Designing an antibody against a DUF4907 domain-containing protein

The target was a DUF4907 domain-containing protein from Bacteroidaceae: MKQTHQASTGILLLMSLCLCFCTGRKMQDRQQLFTCSPFPTAQGYGYVILQGSDTLIYQPFIPAIGGRRTFPTETQAKNTGQLVVQKLSEGKSPTLTREEVQNCLNKNSH

The starting heavy and light variable domains, each numbered sequentially, were: VH: QVQLVESGGGVVQPGGSLRLSCAASGFNFSSYEMHWVRQVPGKGLEWVAIIFVYGENKYYADSVQGRFTISRDNSKKTLFLRMNSLRAEDTAVYYCAKLPFFESPRSYWGQGTLVTVSS VL: DIQMTQSPSTLSASVGDRVTITCRASQGVYTFLAWYQQKPGKAPKLLIYKASNLASGVPSRFSGSGSGTEFTLTITSLQPEDFATYYCQQPYSLGTFGQGTKVEIK

A model of the two together, with the target as the first chain:
């Protein structure tokens, strides 16, 4: 089964939720609903951060850690990208520290 | 009417530097990843670099890694390519572009700017 | 580092002909494959994205198919304006272009 089918399903669900929050002044804070879609790489997994159909961040490698290693599992990529979604939703920088990434890799980020 | 207009091309000696600019209008520039693509006259297209919406997220072709830097100024709707340590093989027309990526169908191209690296 | 190989490099055809161009990826790219048309002195123009989706304003005589490593662009009735160079490109692993296929008048 292709990974794009799972990503498309998740994207569609979040798009519906985004439409439900369109109101006046609060729209500025809520119209920036973000999603994470893991995707397979040649050697593992990466993630993309989306707003609608637009790709805001493309991360084929584990961020903040030395080397150019991909995530070993789809779950690790998704968990790490969900932290980026959380930061963006709070109006923070999407940059992850080494400690944040390590936590996501160690299942403690479930 | 979408426009991408490159500038900053010219003749430079090997080892020299140039900065290319691309002025964007007619679309929401700050929402899209942007590319540089080059073409040696009479030859094929070569992807050079991409920058995503958050400007720290950027990637390069192996042939330019370490020598070229892509950047963007979303408030001025401008894409940049700083080219250092230029070589003869960098001679090409450089296009600023938005290309399809994952689910996005959008494609916008500038007219290109010529960079010539010669003695 | 995904290599894209187009076939043929050049083809000669007449108006009205059915033309087929193939593109092979060195690794699977799922359906993330785009086709472009370029005429001399002009920037490329998108024809097909995600292997089979016709870009806005592109005539229906153009179609794309394929997935994984093998992709095809078809022109079902070649018109005078279709003599050009065609490129495939994979935007899955950042991007690489095929070397191009020149379609020339016979």
């Amino acid at each position: 089964m292709k990974q794009t089918h799972q990503a498309s399903t998740g994207i569609l669900l979040l798009m519906s939720l985004c439409l439900c929050f369109c109101t006046g002044r609060k729209m500025q804070d809520r119209q920036q609903l973000f999603t994470c879609s893991p995707f397979p790489t040649a050697q593992g997994y990466g993630y993309v951060i989306l707003q609608g159909s637009d790709t805001l961040i493309y991360q084929p490698f584990i961020p903040a850690i030395g080397g150019r290693r991909t995530f070993p599992t789809e779950t690790q990529a998704k968990n790490t990208g969900q932290l980026v979604v959380q930061k963006l939703s709070e109006g923070k920088s999407p940059t992850l520290t080494r400690e944040e990434v390590q936590n996501c890799l160690n299942k403690n980020s479930h | 009417q979408v426009q991408l207009v490159e500038s900053g091309g010219g003749v430079v000696q090997p080892g020299g530097s140039l900065r290319l600019s691309c002025a964007a209008s007619g679309f929401n520039f700050s929402s899209y990843e942007m590319h540089w693509v080059r073409q040696v006259p009479g030859k094929g297209l070569e992807w050079v670099a991409i920058i995503f919406v958050y400007g720290e997220n950027k990637y390069y072709a192996d042939s330019v890694q370490g020598r070229f830097t892509i950047s963007r100024d979303n408030s001025k709707k401008t894409l940049f390519l700083r080219m250092n340590s230029l070589r003869a093989e960098d001679t090409a027309v450089y296009y600023c572009a938005k290309l399809p990526f994952f689910e996005s169908p959008r494609s916008y191209w500038g007219q290109g700017t010529l960079v010539t690296v010669s003695s | 580092d995904i290599q894209m190989t187009q076939s043929p490099s050049t083809l000669s055809a007449s108006v009205g002909d059915r033309v087929t161009i193939t593109c092979r990826a060195s690794q699977g790219v799922y359906t993330f494959l785009a086709w472009y048309q370029q005429k001399p002195g002009k920037a490329p123009k998108l024809l097909i994205y995600k292997a089979s989706n016709l870009a806005s304003g592109v005539p229906s005589r153009f179609s794309g198919s394929g997935s994984g490593t093998e992709f095809t662009l078809t022109i079902t009735s070649l018109q005078p304006e279709d003599f050009a160079t065609y490129y495939c490109q994979q935007p899955y692993s950042l991007g690489t272009f095929g070397q191009g296929t020149k379609v020339e008048i016979k």

All structures and changes in binding described here came from computation, not experiment.

Round 1 made the heavy replacements E56T and N57V. Glu56 had grazed target Thr95, while Asn57 lay against target Ile57 and hydrogen-bonded to the backbone of Tyr58. Predicted binding was far weaker, and the start remained the current lead. No reliable bound structure emerged, but valine's side chain cannot hydrogen-bond, which may have contributed.

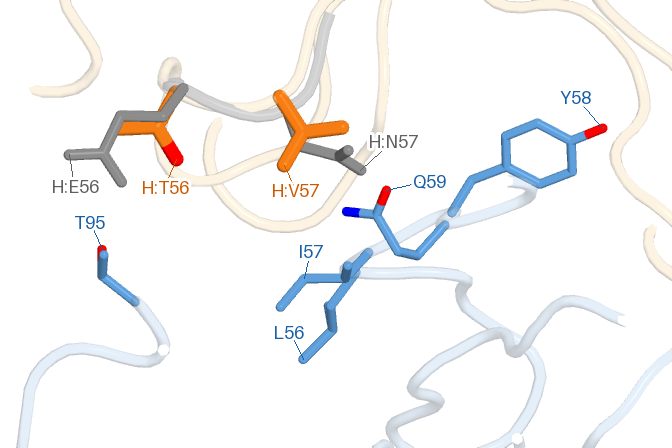
Heavy N57V and E56T, laid onto the earlier pose near target Ile57, Tyr58 and Thr95, with old side chains gray, new ones orange and target residues blue. These views use one predicted model apiece and draw its polar contacts as dashes; the text counts only contacts that most of the models share.

Round 2 combined heavy Y54K and F102L with light Y30D and Y92H. Heavy Tyr54 had touched target Leu56, Ile57, Leu88 and Pro94, and heavy Phe102 target Phe39, Val48 and Tyr58. Both light tyrosines met target Pro40, and Tyr92 also bonded through its backbone to target Tyr58. The variant ranked far worse, with no dependable placement. Putting charges and smaller side chains against largely nonpolar surfaces was a plausible cause.

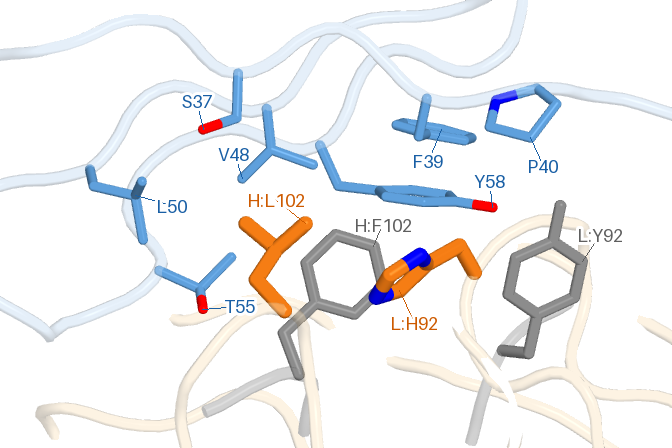
Heavy F102L and light Y92H near target Phe39, Pro40, Val48 and Tyr58.

Round 3 tried heavy S31Y and N57Y. Ser31 had brushed target Asp54 and Leu56, and Asn57 held its bond to target Tyr58. Predicted affinity was lower. In the altered pose, heavy Tyr31 gained nothing, while heavy Tyr57 still touched target Ile57 but lacked the hydrogen bond. As in round 1, the short amide may have been missed.

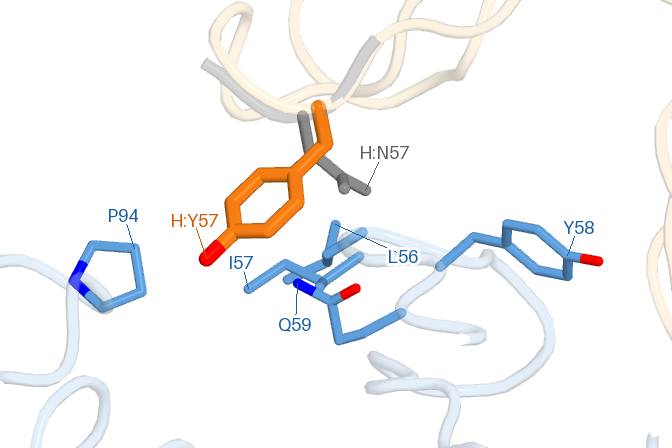
Heavy N57Y near target Ile57 and Tyr58.

Round 4 paired heavy Y59W and F102T. Tyr59 had rested on target Tyr58 and Pro60 and bonded to the Tyr58 backbone; Phe102 covered the patch around target Phe39. The pair was predicted to weaken binding greatly, and the complex could not be modelled with confidence. Threonine may have been too small and polar for that patch, though this round could not separate the replacements.

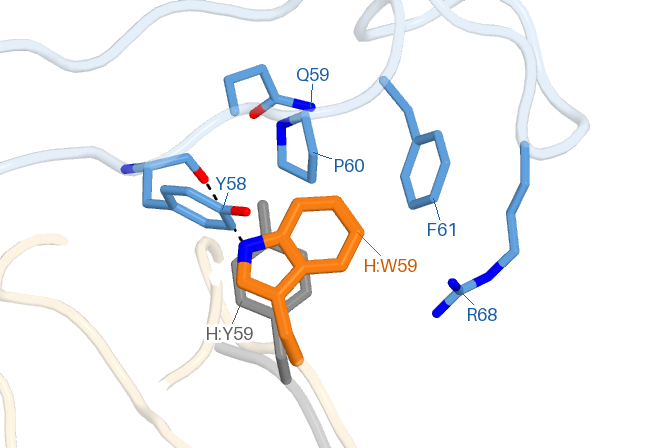
Heavy Y59W near target Tyr58, Pro60 and Phe61.

Round 5 introduced heavy F52H and light L94V. Heavy Phe52 had lain across target Thr55, Leu56 and Tyr58, and light Leu94 also met target Tyr58. The design ranked far worse, its binding mode uncertain. A more polar ring and a shorter side chain could both have thinned the nonpolar cover around target Tyr58.

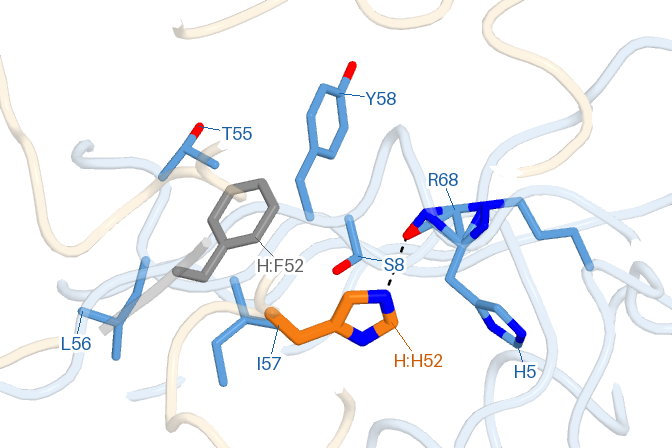
Heavy F52H near target Thr55, Leu56 and Tyr58.

In round 6, light Y30L and Y92S replaced the tyrosines beside target Pro40. Predicted binding was about unchanged, and the current lead stayed. Light Leu30 still touched Pro40, while light Ser92 kept only its backbone bond to target Tyr58. As the binder moved, heavy Ser104 and light Gln27 gained hydrogen bonds to the backbones of target Ser53 and Thr41, respectively, but heavy residues 52 to 54 lost some contact with target Leu56 and Leu88. Gains and losses may have cancelled.

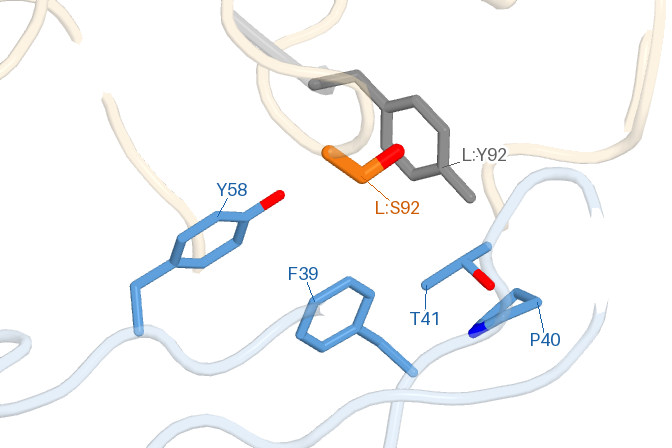
Light Y92S near target Phe39, Pro40 and Tyr58.

Round 7 brought together heavy V53I, Y54L and F102Q with light S93D. Heavy Val53 had touched target Leu56 and shared a backbone hydrogen bond with it, heavy Tyr54 and Phe102 covered their nonpolar patches, and light Ser93 skimmed target Tyr58. Predicted affinity was much lower, with no trustworthy structure. Losing both aromatic rings was a likely cause, though neither loss was tested alone.

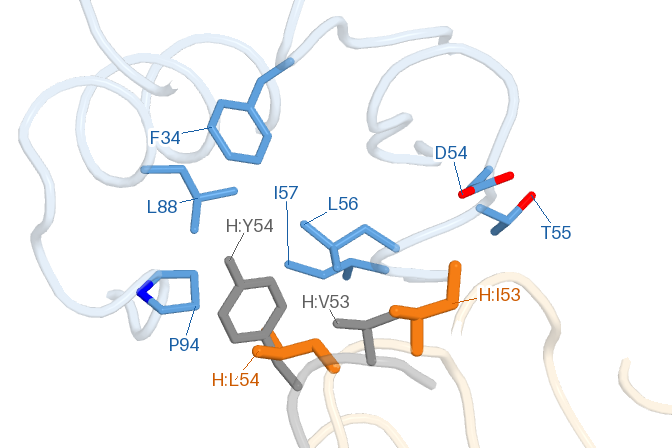
Heavy Y54L and V53I near target Leu56, Ile57, Leu88 and Pro94.

Round 8 tested heavy S104Y and light L94R. Heavy Ser104 had only grazed target Ser53, whereas light Leu94 leaned on target Tyr58. The variant ranked far worse and could not be placed reliably. Crowding at heavy 104, or a charge replacing a nonpolar contact at light 94, could have been responsible.

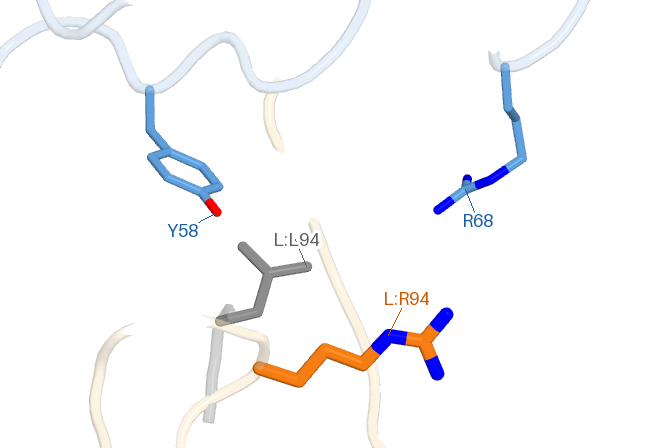
Light L94R near target Tyr58 and Arg68.

Round 9 made heavy F52K, N57I and E103K, plus light S93T. Heavy Phe52 and Asn57 had gripped the target strand from Thr55 to Tyr58, heavy Glu103 touched target Ser53, and light Ser93 brushed target Tyr58. Predicted binding was again far weaker, without a credible complex. The ring and amide that engaged the strand were both gone, which probably mattered.

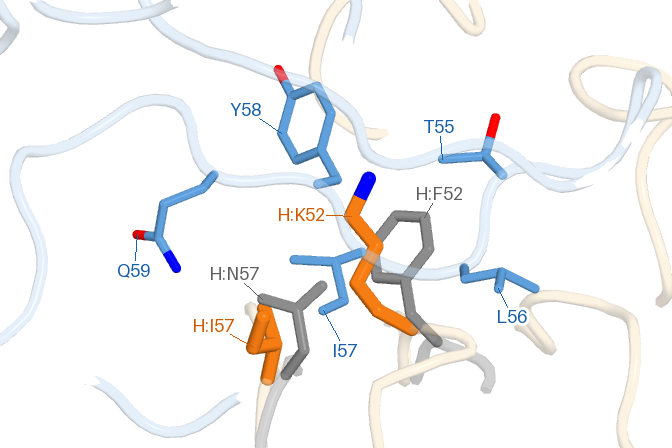
Heavy N57I and F52K, laid onto the earlier pose beside target Thr55 through Gln59.

Round 10 returned to heavy Y59W, now with heavy E56Q. Tyr59 had met target Tyr58 and Pro60, and Glu56 just reached target Thr95. Predicted affinity hardly changed, so neither was kept. In a somewhat different pose, heavy Gln56 made no lasting contact and heavy Ser104 bonded to the target Ser53 backbone. Heavy Trp59 preserved the tyrosine's interactions and added target Phe61. Its tolerance here pointed to F102T as the likelier problem in round 4.

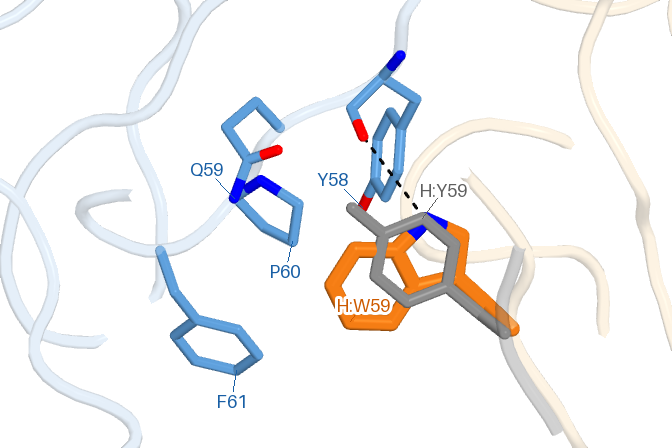
Heavy Y59W near target Tyr58, Gln59, Pro60 and Phe61.

Round 11 combined heavy Y32R and F52N. Tyr32 had rested against target Asp54, and Phe52 against target Thr55, Leu56 and Tyr58. The pair ranked far worse, leaving no reliable structure. Although arginine might have suited the nearby acid, this was another polar replacement of heavy Phe52 in a poorly ranked variant, suggesting that the position needed a nonpolar ring.

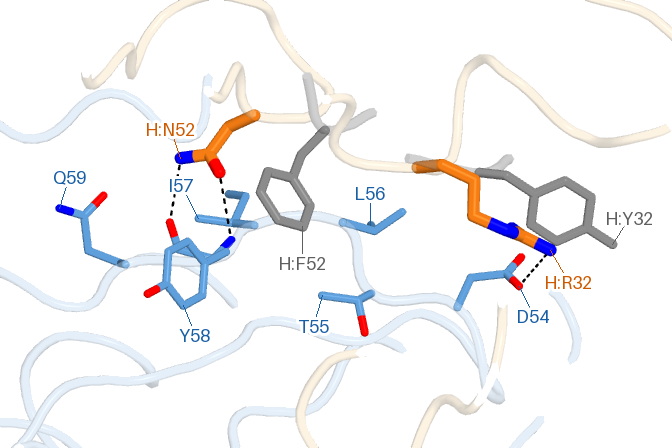
Heavy F52N and Y32R near target Asp54, Thr55, Leu56 and Tyr58.

Round 12 tried heavy K58L and F102W. Lys58 had no persistent contact, while Phe102 touched target Phe39, Val48 and Tyr58. The modelled interface improved, and this became the current lead. Heavy Leu58 stayed clear of the target. Heavy Trp102 retained target Phe39 and Val48 but not Tyr58, and with the binder repositioned, heavy Ser104 formed a backbone bond with target Ser53. The broader ring may have covered the patch better, but it was not isolated, and the Ser104 bond had appeared before without a net gain.

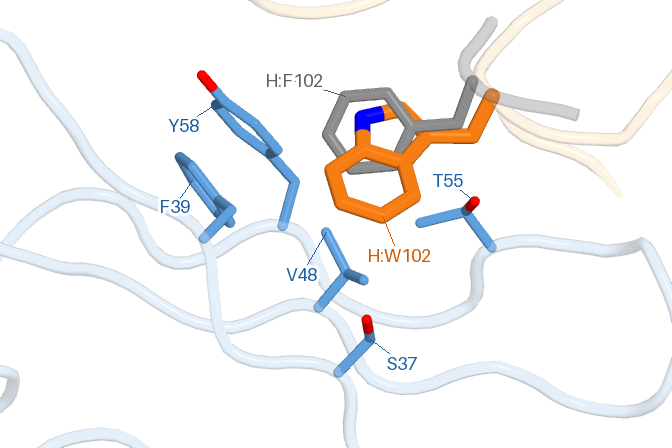
Heavy F102W near target Phe39, Val48 and Tyr58.

Round 13 added heavy V53F and E103A and light S93G and L94I to that lead. Heavy Val53 had engaged target Leu56, heavy Glu103 target Ser53, and the light residues target Tyr58, Ser93 only faintly. Predicted affinity was far lower, and the binding mode was unresolved. Bulk at heavy 53 or altered packing around target Tyr58 might have contributed, but there were no dependable contacts to tell.

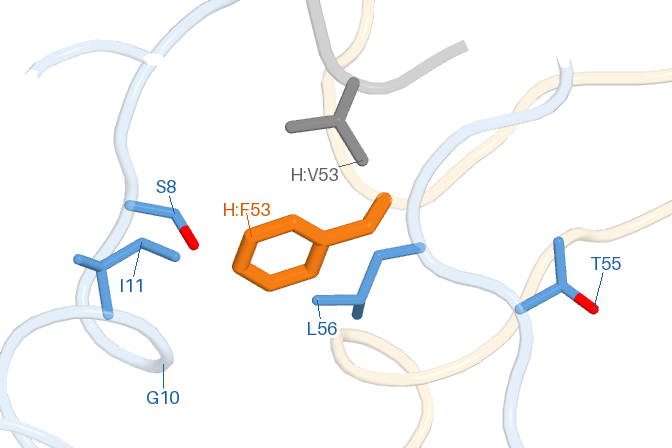
Heavy V53F near target Thr55 and Leu56.

Round 14 made heavy S31R and Y32P. Ser31 had skimmed target Asp54 and Leu56, and Tyr32 lay against Asp54. Predicted binding was stronger, and both were carried forward. Heavy Arg31 formed a salt bridge with target Asp54 and hydrogen-bonded to target Gln32 and the Gln51 backbone, while heavy Pro32 only brushed Asp54. A long, positive side chain plausibly suited this acidic, polar edge, though proline might also have helped by stiffening the loop.

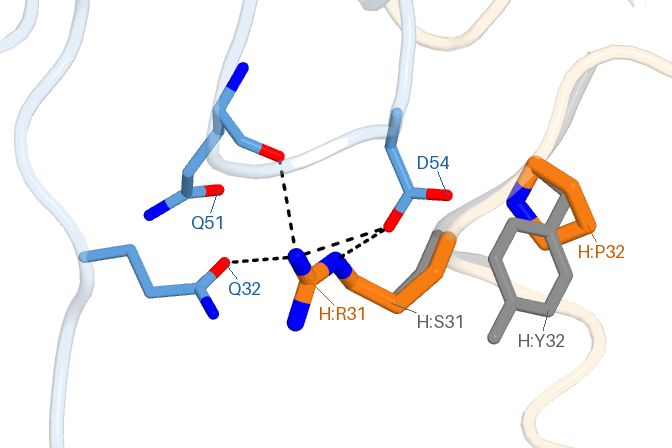
Heavy S31R and Y32P near target Gln32, Gln51 and Asp54.

Round 15 combined heavy Y54F, E56D and R106K with light F32Y. Heavy Tyr54 had covered the patch around target Leu88, and heavy Arg106 formed a salt bridge with target Asp54. Heavy Glu56 and light Phe32 had no consistent contacts in this lead. The variant ranked better and became the current lead. Heavy Phe54 kept the tyrosine's partners, so the hydroxyl appeared dispensable. Heavy Asp56 grazed target Thr95, and light Tyr32 stayed out of contact. Heavy Lys106 lost the salt bridge, and heavy Val53 its backbone bond, so the contacts did not explain the gain.

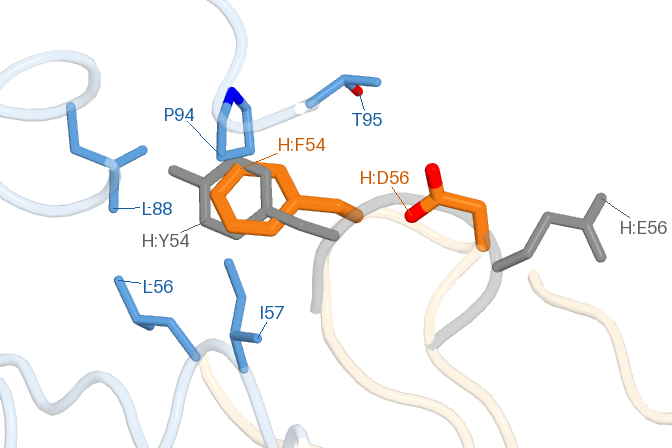
Heavy Y54F and E56D near target Leu56, Ile57, Leu88, Pro94 and Thr95.

Round 16 tested heavy E33Q, L58K, W102F and S104D. Glu33 had brushed target Thr55, Leu58 made no regular contact, Trp102 met target Phe39 and Val48, and Ser104 bonded to the target Ser53 backbone. The modelled interface deteriorated sharply. Heavy Gln33, Lys58 and Phe102 matched their predecessors' contacts, but heavy Asp104 lost the bond and sat near target Asp54. Charge repulsion was a likely contributor, alongside the reversal of round 12.

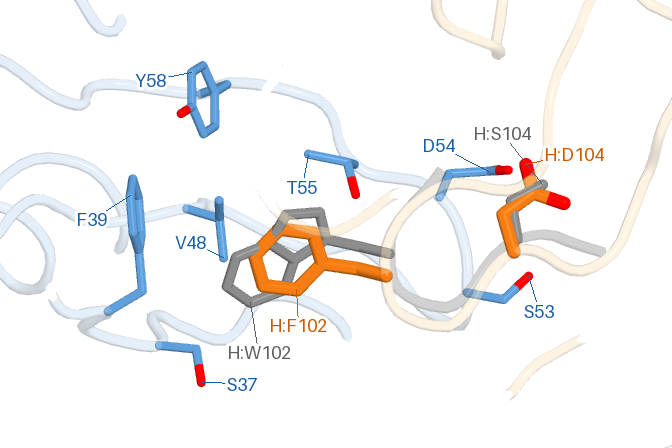
Heavy W102F and S104D near target Phe39, Val48, Ser53 and Asp54.

The best design was therefore that of round 15, carrying heavy S31R, Y32P, Y54F, E56D, K58L, F102W and R106K and light F32Y. It ranked far better than the start, with a confidently modelled interface.

Its sequences were: VH: QVQLVESGGGVVQPGGSLRLSCAASGFNFSRPEMHWVRQVPGKGLEWVAIIFVFGDNLYYADSVQGRFTISRDNSKKTLFLRMNSLRAEDTAVYYCAKLPFWESPKSYWGQGTLVTVSS VL: DIQMTQSPSTLSASVGDRVTITCRASQGVYTYLAWYQQKPGKAPKLLIYKASNLASGVPSRFSGSGSGTEFTLTITSLQPEDFATYYCQQPYSLGTFGQGTKVEIK

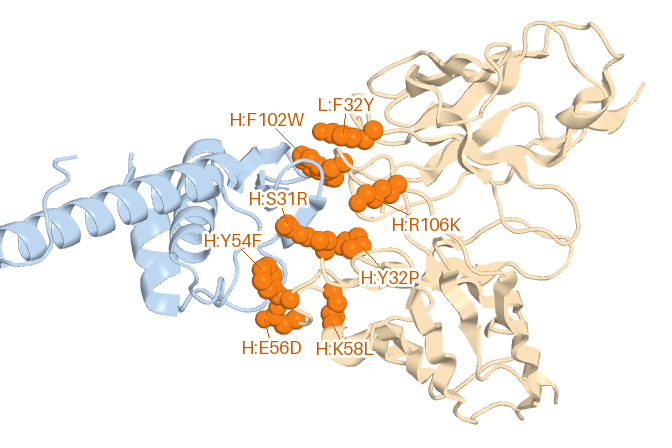
The final complex, with the target pale blue, the binder pale orange and side chains differing from the start shown as orange spheres.

Overall, the predictions favored nonpolar cover around the target strand from Thr55 to Tyr58, supplied by heavy Phe52, Val53 and Phe101 and light Leu94. They favored aromatic rings at heavy 54, against target Leu56, Ile57, Leu88 and Pro94, and at heavy 102, against target Phe39 and Val48, where the best design had tryptophan. Heavy Asn57, and tyrosine or tryptophan at heavy 59, provided hydrogen bonds to the target Tyr58 backbone. Heavy Glu103 and Ser104 met target Ser53, while the light tyrosines beside target Pro40 appeared more replaceable. Arginine at heavy 31, with proline at 32, suited the edge near target Asp54, although its salt bridge was not among the final model's main contacts.

The predictions disfavored polar replacements at heavy 52, nonaromatic ones at heavy 54 and 102, loss of heavy Asn57, and an acid at heavy 104 beside target Asp54. Because every round changed several residues together, these preferences remained inferences.